# Side-chain changes in a nanobody against a DUF6950 protein

The target, a DUF6950 domain-containing protein from Methylocella silvestris: MTLEDYLRAAAARPFRWGECDCCLFVADWIKAVHGFDVANGWRGAYSDERGARRALVMSGGLVRLMSLRMQAHGLAPTDTPRPGDIGVVEATAGATAAIRGGRGWICKTPEGIGASPFRVIGAWSI

The starting nanobody (VHH): EVQLVESGGGLVQAGGSLRLSCVASGITDDSFSLAWYRQPPGNERDWVATILDGINLSADSVKGRFTVSRDNAKNTLYLQMNSLEPEDTATYYCWDDDNKIWGQGTLVTVSS

Here is the predicted structure of the unmutated complex.
């Protein structure tokens, strides 16, 4: 599955906490590329923003959670992310999981799928 | 302040074509994500097409019939709609994800 094919499917899918949200958007891409699920145990574990925020707080925050999950699946950090790589970026609402696009970072939010030149907090090669 | 103004809607017979425009004022060249959505009468707003960091994406329901494009010199997003069907009847909205701004919408009515 190409990045373009994935993004088309993701753009058409409604945002739903615990099913298709900002973090699961990235986890589903990794699953499409590698076949393993970095979000195992999280799917369906929350159903709204408050539940997602609580789960992230209990996990030590998004950056720490992502670092641990990437390490557990052998995905190396990178300082030079390429299109299709993933990261955690500083979006308006705080730290957010994202996929690297051509010039910016692609996120899925309640308002839809979008991209911006967000500041990168951490990134991993896929 | 950024504003989006859609135009080009109207009444058209099935099989016809329309070209929608969305002119953005107060723009920067850094807008990465511009989209068309539509809201059929009595229904929720649905995604139609997006230019996402230079990638053109269209919903399966309009793929091959609708083409999204952008003219940076005119700060304008276009939606070329061909082979229109009555189910394409909706108010069409422009969305700028960078600025989190909706346009006011332009009505497209496709008659049988």
């Amino acid at each position: 599955m190409t990045l373009e094919d994935y993004l088309r499917a993701a753009a058409a899918r409604p945002f739903r906490w615990g099913e298709c949200d900002c973090c699961l958007f990235v986890a589903d891409w990794i699953k499409a590329v590698h076949g393993f699920d970095v979000a195992n145990g999280w799917r369906g574990a929350y159903s709204d923003e408050r539940g997602a925020r609580r789960a992230l707080v209990m996990s030590g925050g998004l950056v720490r959670l992502m670092s641990l999950r990437m390490q557990a699946h052998g995905l190396a950090p990178t300082d030079t992310p390429r299109p299709g790589d993933i990261g955690v970026v500083e979006a308006t609402a705080g730290a957010t999981a994202a996929i690297r696009g051509g010039r910016g970072w692609i996120c899925k939010t309640p308002e839809g799928i979008g991209a911006s030149p967000f500041r990168v907090i951490g990134a991993w090669s896929i | 302040e950024v504003q989006l103004v859609e135009s080009g809607g109207g009444l058209v017979q099935a099989g016809g074509s329309l070209r929608l425009s969305c002119v953005a004022s107060g723009i920067t060249d850094d807008s990465f994500s511009l989209a068309w959505y539509r809201q059929p009468p009595g229904n929720e707003r649905d995604w139609v097409a997006t230019i996402l960091d230079g990638i053109n994406l269209s919903a399966d329901s309009v793929k091959g019939r609708f083409t999204v494009s952008r003219d940076n010199a005119k700060n304008t997003l276009y939606l070329q709609m061909n082979s229109l069907e009555p189910e394409d009847t909706a108010t069409y909205y422009c969305w700028d994800d960078d600025n989190k701004i909706w346009g006011q919408g332009t009505l497209v009515t496709v008659s049988s």

The site combines a target helix (L3, E4, L7, R8, A11, A12), the stretch from G101 to I106, and the stretch from E111 to P117. Numbering is sequential along each chain, with no antibody scheme applied. All structures and outcomes here are computed; none comes from a measurement. Each design changes one nanobody residue in the incumbent, meaning the best design so far.

## Design 1: I55F

The nanobody's I55, in CDR2, touches target E4. The I55F variant is predicted to bind more strongly than the start and becomes the incumbent.

F55 reaches target L3 and L7 as well as E4, so the ring probably covers hydrophobic helix surface that isoleucine misses. Nanobody S33 also gains a hydrogen bond to the target's A115 backbone, and nanobody D53 a backbone-to-backbone bond with target G102.

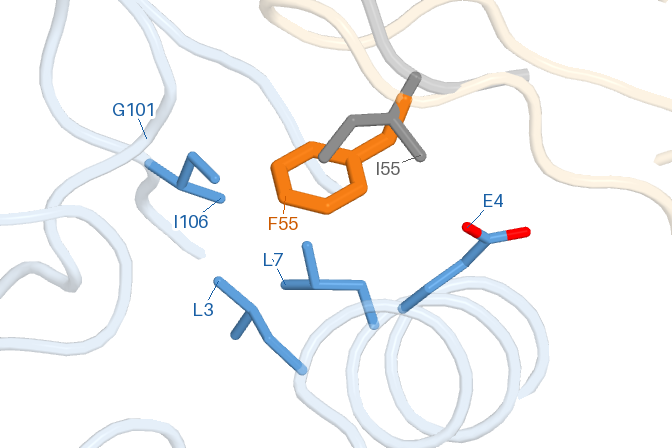
I55F near target L3, E4 and L7, with the old side chain gray, the new one orange and target residues blue. Throughout, dashed lines are the polar contacts of just the one model drawn; the text follows the consensus of the predictions, so the two can differ.

## Design 2: F55L

The new F55 lies against target L3, E4 and L7. Following F55L, the modelled complex is about equally stable, and phenylalanine stays.

Leucine only grazes E4 and L7. Gains elsewhere may compensate, including a salt bridge from nanobody D53 to target R103.

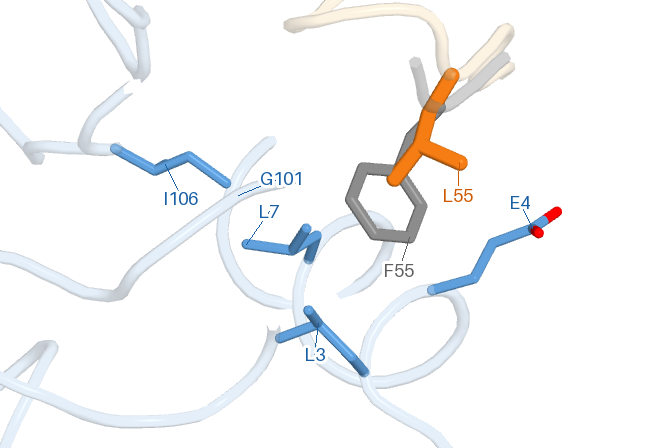
F55L near target L3, E4 and L7.

## Design 3: F32Y

In CDR1, F32 rests across target R103, G104, A115, S116 and P117. The computed verdict on F32Y is neutral, so the incumbent stands.

Tyrosine covers the same residues, suggesting that the ring does the work and the hydroxyl adds little.

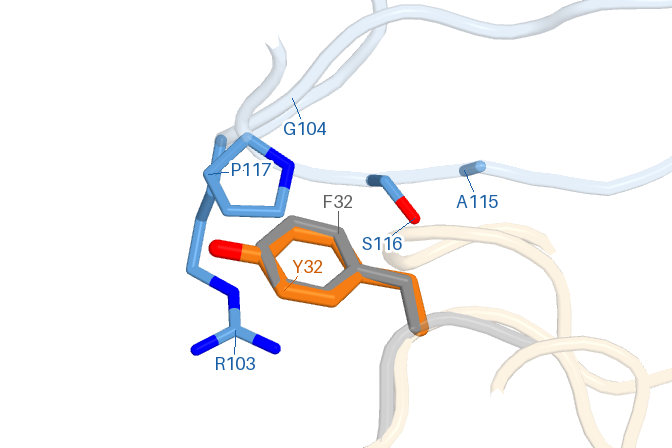
F32Y beside target R103, G104 and A115 to P117.

## Design 4: D53N

D53, in CDR2, sits against the target's G101 loop and hydrogen-bonds to the backbone of G102, R103 and G104. The D53N variant is predicted to be a far weaker binder and is dropped.

It cannot be placed reliably on the target, so there are no new contacts to read. A carboxylate is well suited to accepting hydrogen bonds from consecutive backbone NH groups, and a neutral amide probably cannot fill that role.

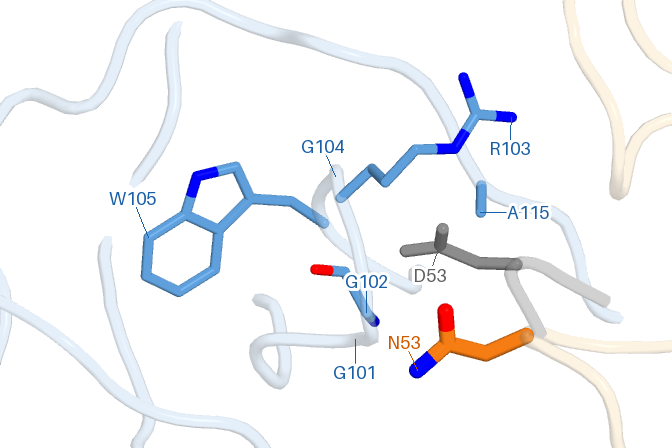
D53N laid onto the earlier design's pose, beside target G101 to G104.

## Design 5: L52I

L52, also in CDR2, contacts target L7, I106, I113, G114 and A115. Following L52I, the complex is predicted to be more stable, and this becomes the incumbent.

Isoleucine gives up L7 but keeps the rest. Nanobody S33 moves its hydrogen bond from the target's A115 backbone to that of I113, framework Y37 gains one to the target's E111 backbone, and nanobody D98 loses its bond to target S116. The beta-branched shape may seat the nanobody better along the strand.

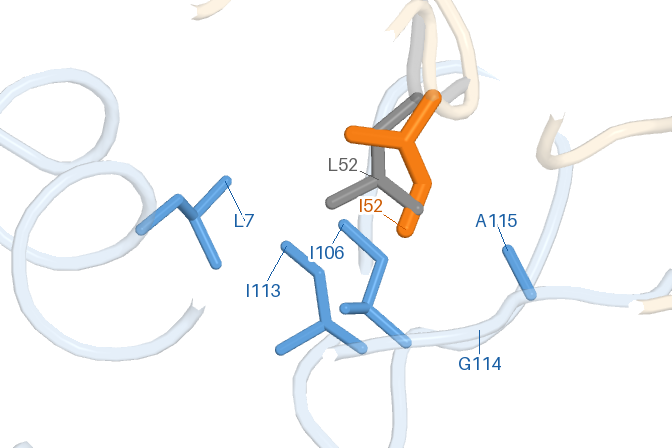
L52I among target L7, I106 and I113 to A115.

## Design 6: F32S

F32 still spans target R103, G104 and A115 to P117. F32S comes out as a predicted loss and is set aside.

Serine makes no lasting contact with the target. Nanobody D98 regains its bond to target S116, but that apparently cannot replace the ring's broad coverage.

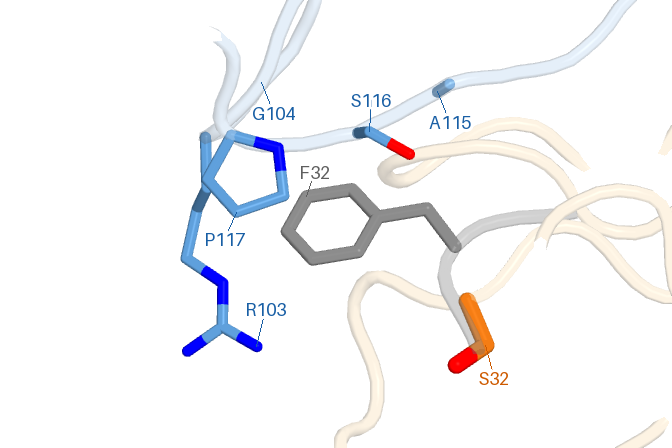
F32S beside target R103, G104 and A115 to P117.

## Design 7: D98G

D98, in CDR3, only brushes target A115. The D98G variant is predicted to bind more strongly and takes over as incumbent.

Glycine has no persistent target contact, so the contacts don't explain the gain. Shedding a poorly paired charge or freeing the loop's backbone might help.

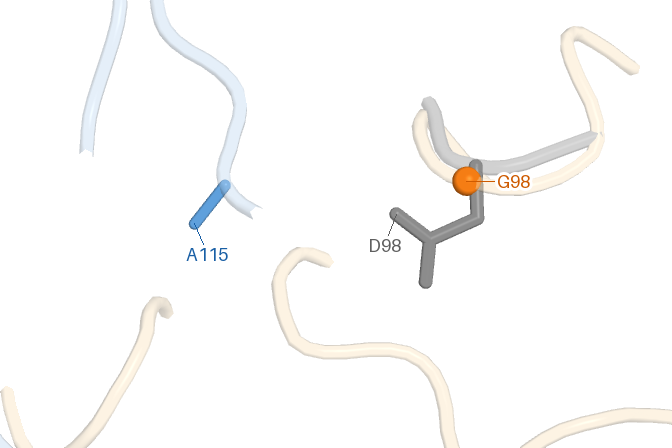
D98G near target A115.

## Design 8: D53E

Nanobody D53 contacts target G101 to G104 and I106, with hydrogen bonds to the loop backbone. Following D53E, predicted stability is about the same, and aspartate stays.

Glutamate loses the backbone-to-backbone bond with G102 but still hydrogen-bonds to the G102, R103 and G104 backbone. Set beside D53N, this suggests that the carboxylate matters more than side-chain length.

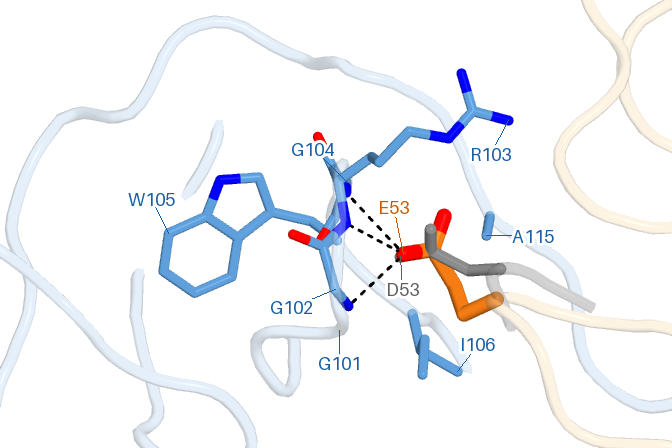
D53E beside target G101 to G104, I106 and A115.

## Design 9: F55V

Nanobody F55 now touches target I106 along with L3, E4 and L7. The computed verdict on F55V is a large loss, so the incumbent holds.

Valine reaches only E4, and nanobody S33 and D53 lose their respective bonds to the target's I113 and G102 backbone, though D53 keeps its other hydrogen bonds. Valine is probably too short to cover the hydrophobic patch or brace its neighbours.

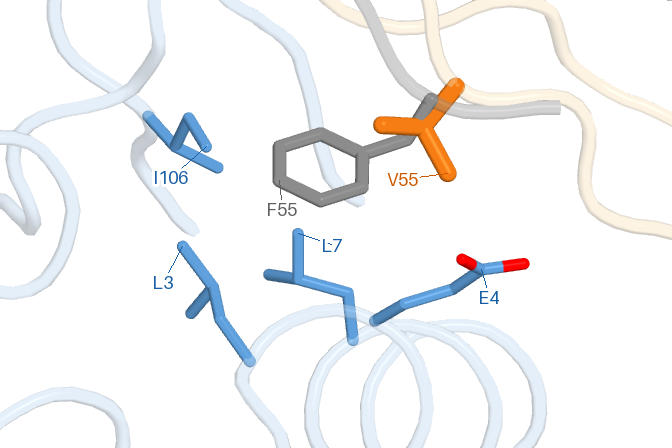
F55V near target L3, E4, L7 and I106.

## Design 10: F32S

With G98 now in the nanobody, F32 still covers target R103, G104 and A115 to P117. The F32S variant is predicted to be a weaker binder and is not kept.

Serine just skims A115. As in design 6, the missing ring is the likely cause.

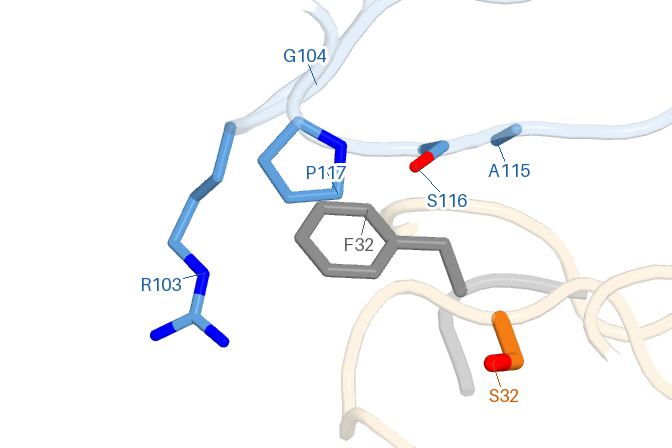
F32S near target R103, G104 and A115 to P117.

## Design 11: D97Q

D97, in CDR3, touches target G114 and sits near the similarly negative target E111. Following D97Q, the modelled complex is less stable, and aspartate stays.

Glutamine keeps the G114 contact, and nanobody K100 gains a salt bridge to E111. Both look favorable, so the contacts leave this loss unexplained. Relieving an apparent repulsion does not guarantee a gain.

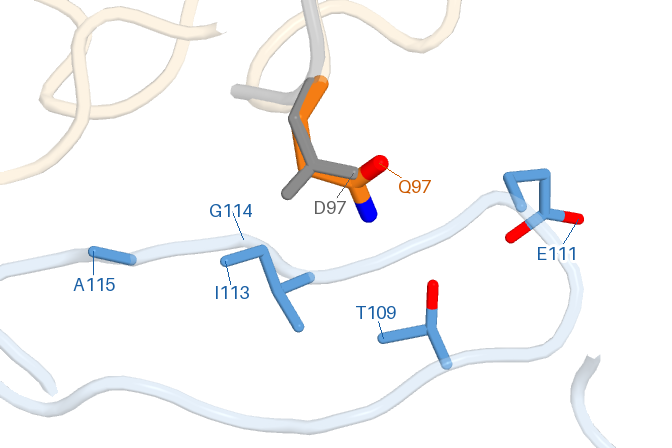
D97Q near target E111 and G114.

## Design 12: L34N

L34, in CDR1, has no lasting contact with the target. L34N is predicted to be neutral and is not carried forward.

Asparagine doesn't engage the target either, which probably explains the indifference.

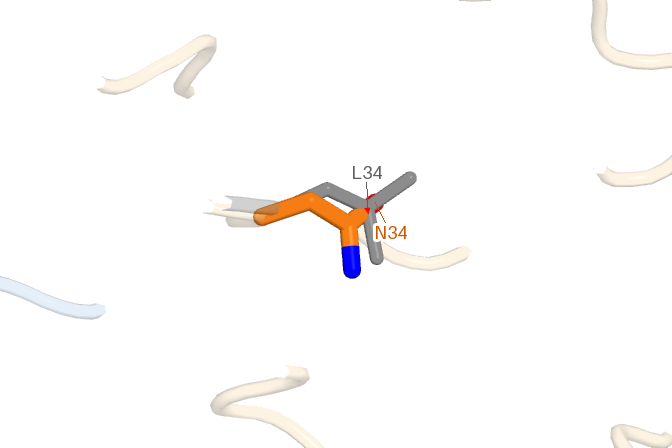
L34N, with no target residue close enough to draw.

## Design 13: F32W

Back in CDR1, F32 lies over target R103, G104 and A115 to P117. The F32W variant is about the same as the incumbent in predicted binding, so phenylalanine stays.

Tryptophan touches the same residues. The surface seems to have room for a larger ring without rewarding it.

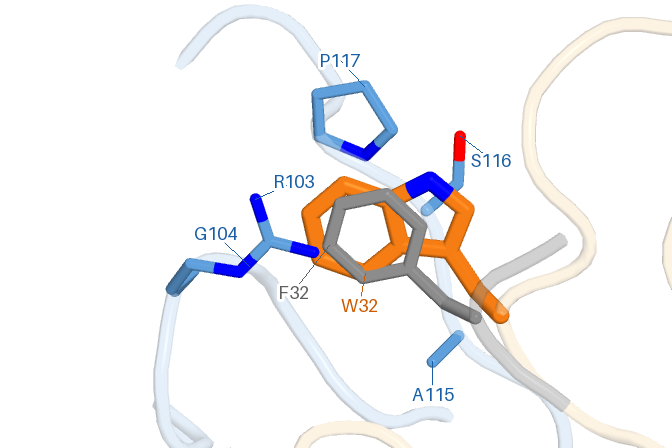
F32W beside target R103, G104 and A115 to P117.

## Design 14: F32Y

This change returns with I52 and G98 in the nanobody, and F32 on the same target patch. Following F32Y, the complex is predicted to be equally stable, and the incumbent stands.

Tyrosine again preserves the ring's contacts. Any of the aromatics tried appears to serve here.

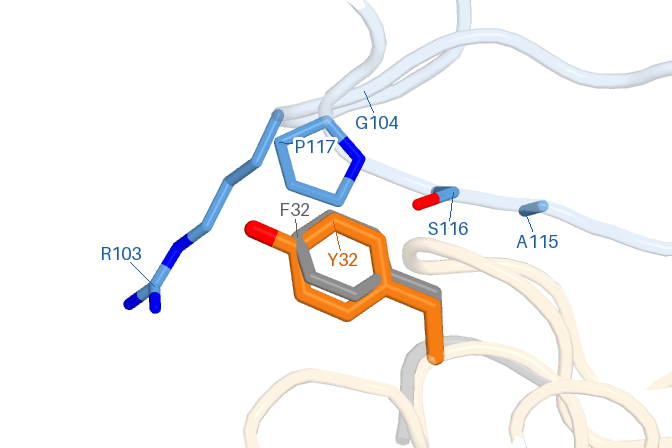
F32Y near target R103, G104 and A115 to P117.

## Design 15: S33Y

S33, in CDR1, hydrogen-bonds to the target's I113 backbone and touches G114. The predicted verdict on S33Y is a large loss, and it is discarded.

Tyrosine contacts target A115 and S116 instead, without the hydrogen bond, while nanobody F32 loses target R103, G104 and A115. The ring is probably too bulky for a spot so close to the strand and displaces its neighbour.

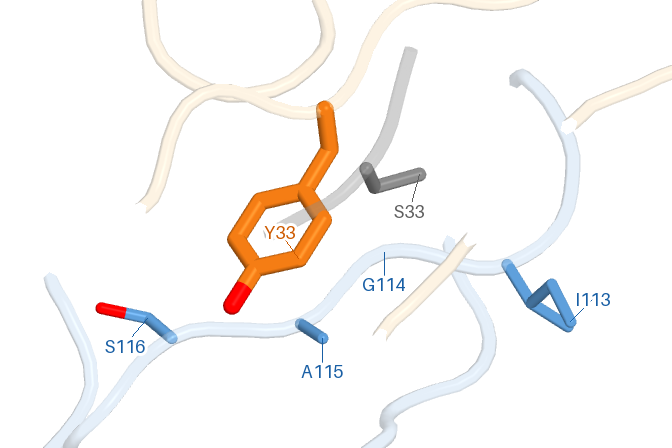
S33Y beside target I113 to S116.

## Design 16: N56H

N56, in CDR2, makes only glancing contact with target E4. The N56H variant is predicted to bind about as well as the incumbent and is not adopted.

Histidine is just as peripheral. Nanobody D53 loses its backbone-to-backbone bond with target G102, at no evident cost.

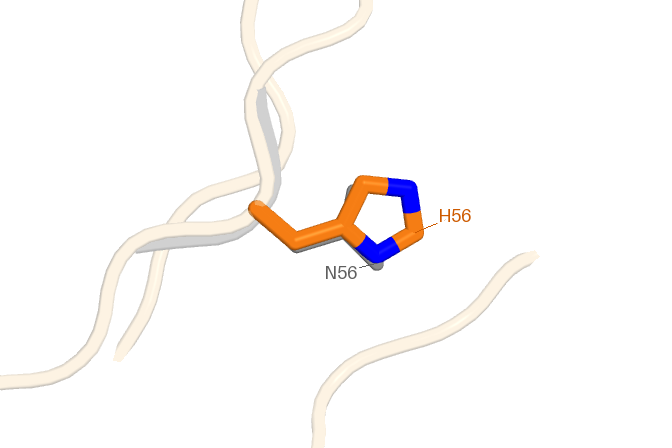
N56H, with no target residue near enough to draw.

## Design 17: F55H

Nanobody F55 covers target L3, E4, L7 and I106. Following F55H, the modelled complex is far less stable, so phenylalanine stays.

Histidine hydrogen-bonds to E4 but abandons the hydrophobic residues, and nanobody S33 and D53 lose the same bonds as with valine. A polar ring seems a poor match for this patch.

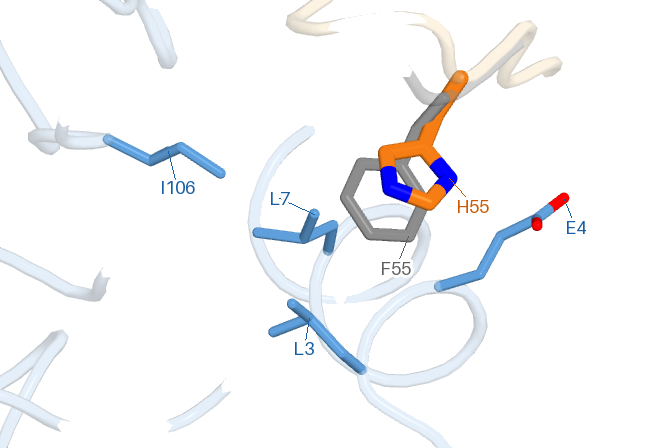
F55H near target L3, E4, L7 and I106.

## Design 18: F55L

Leucine is retried with I52 and G98 present, replacing the F55 that touches target L3, E4, L7 and I106. The computed verdict is a loss, and the incumbent holds.

Leucine again only grazes E4 and L7. Unlike in design 2, nanobody D53 gains no salt bridge, and it loses contact with target G104 and I106. The ring may matter more now that nanobody position 52 no longer covers L7, so a neutral result need not survive a change of background.

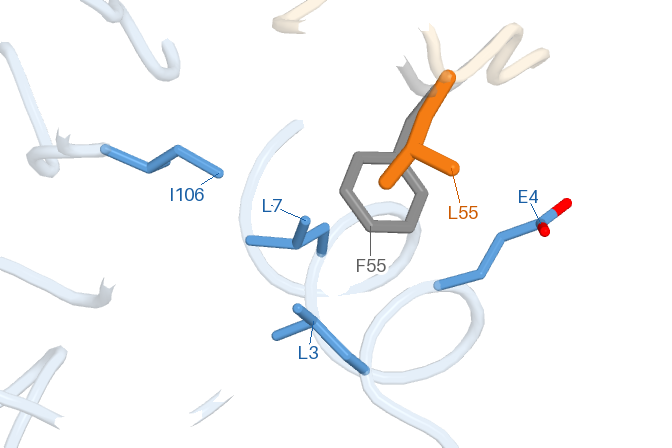
F55L beside target L3, E4, L7 and I106.

## What the target wants

The best design is I55F+L52I+D98G, predicted to bind far better than the start, with a confidently modelled interface.

Its sequence: EVQLVESGGGLVQAGGSLRLSCVASGITDDSFSLAWYRQPPGNERDWVATIIDGFNLSADSVKGRFTVSRDNAKNTLYLQMNSLEPEDTATYYCWDDGNKIWGQGTLVTVSS

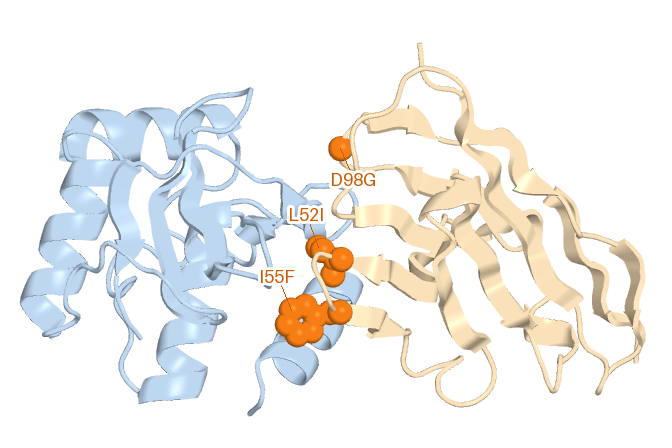
The whole final complex, target pale blue and nanobody pale orange, with side chains that differ from the start as orange spheres.

The predictions favor a large nonpolar ring at nanobody position 55, covering target L3, L7 and I106, and an aromatic at 32, across target R103, G104 and A115 to P117. They favor isoleucine over leucine at 52, a carboxylate at 53 for the target's G102 to G104 backbone, and a small serine at 33 against the strand. In CDR3, glycine is preferred to aspartate at 98, and aspartate to glutamine at 97, for unclear reasons. Nanobody Y37, W47, L57 and W95 also contact the target but are untested.

The changes to avoid, going by the predictions, are shrinking the side chain at 55 or making it polar, removing the ring at 32, neutralizing 53, and adding bulk at 33.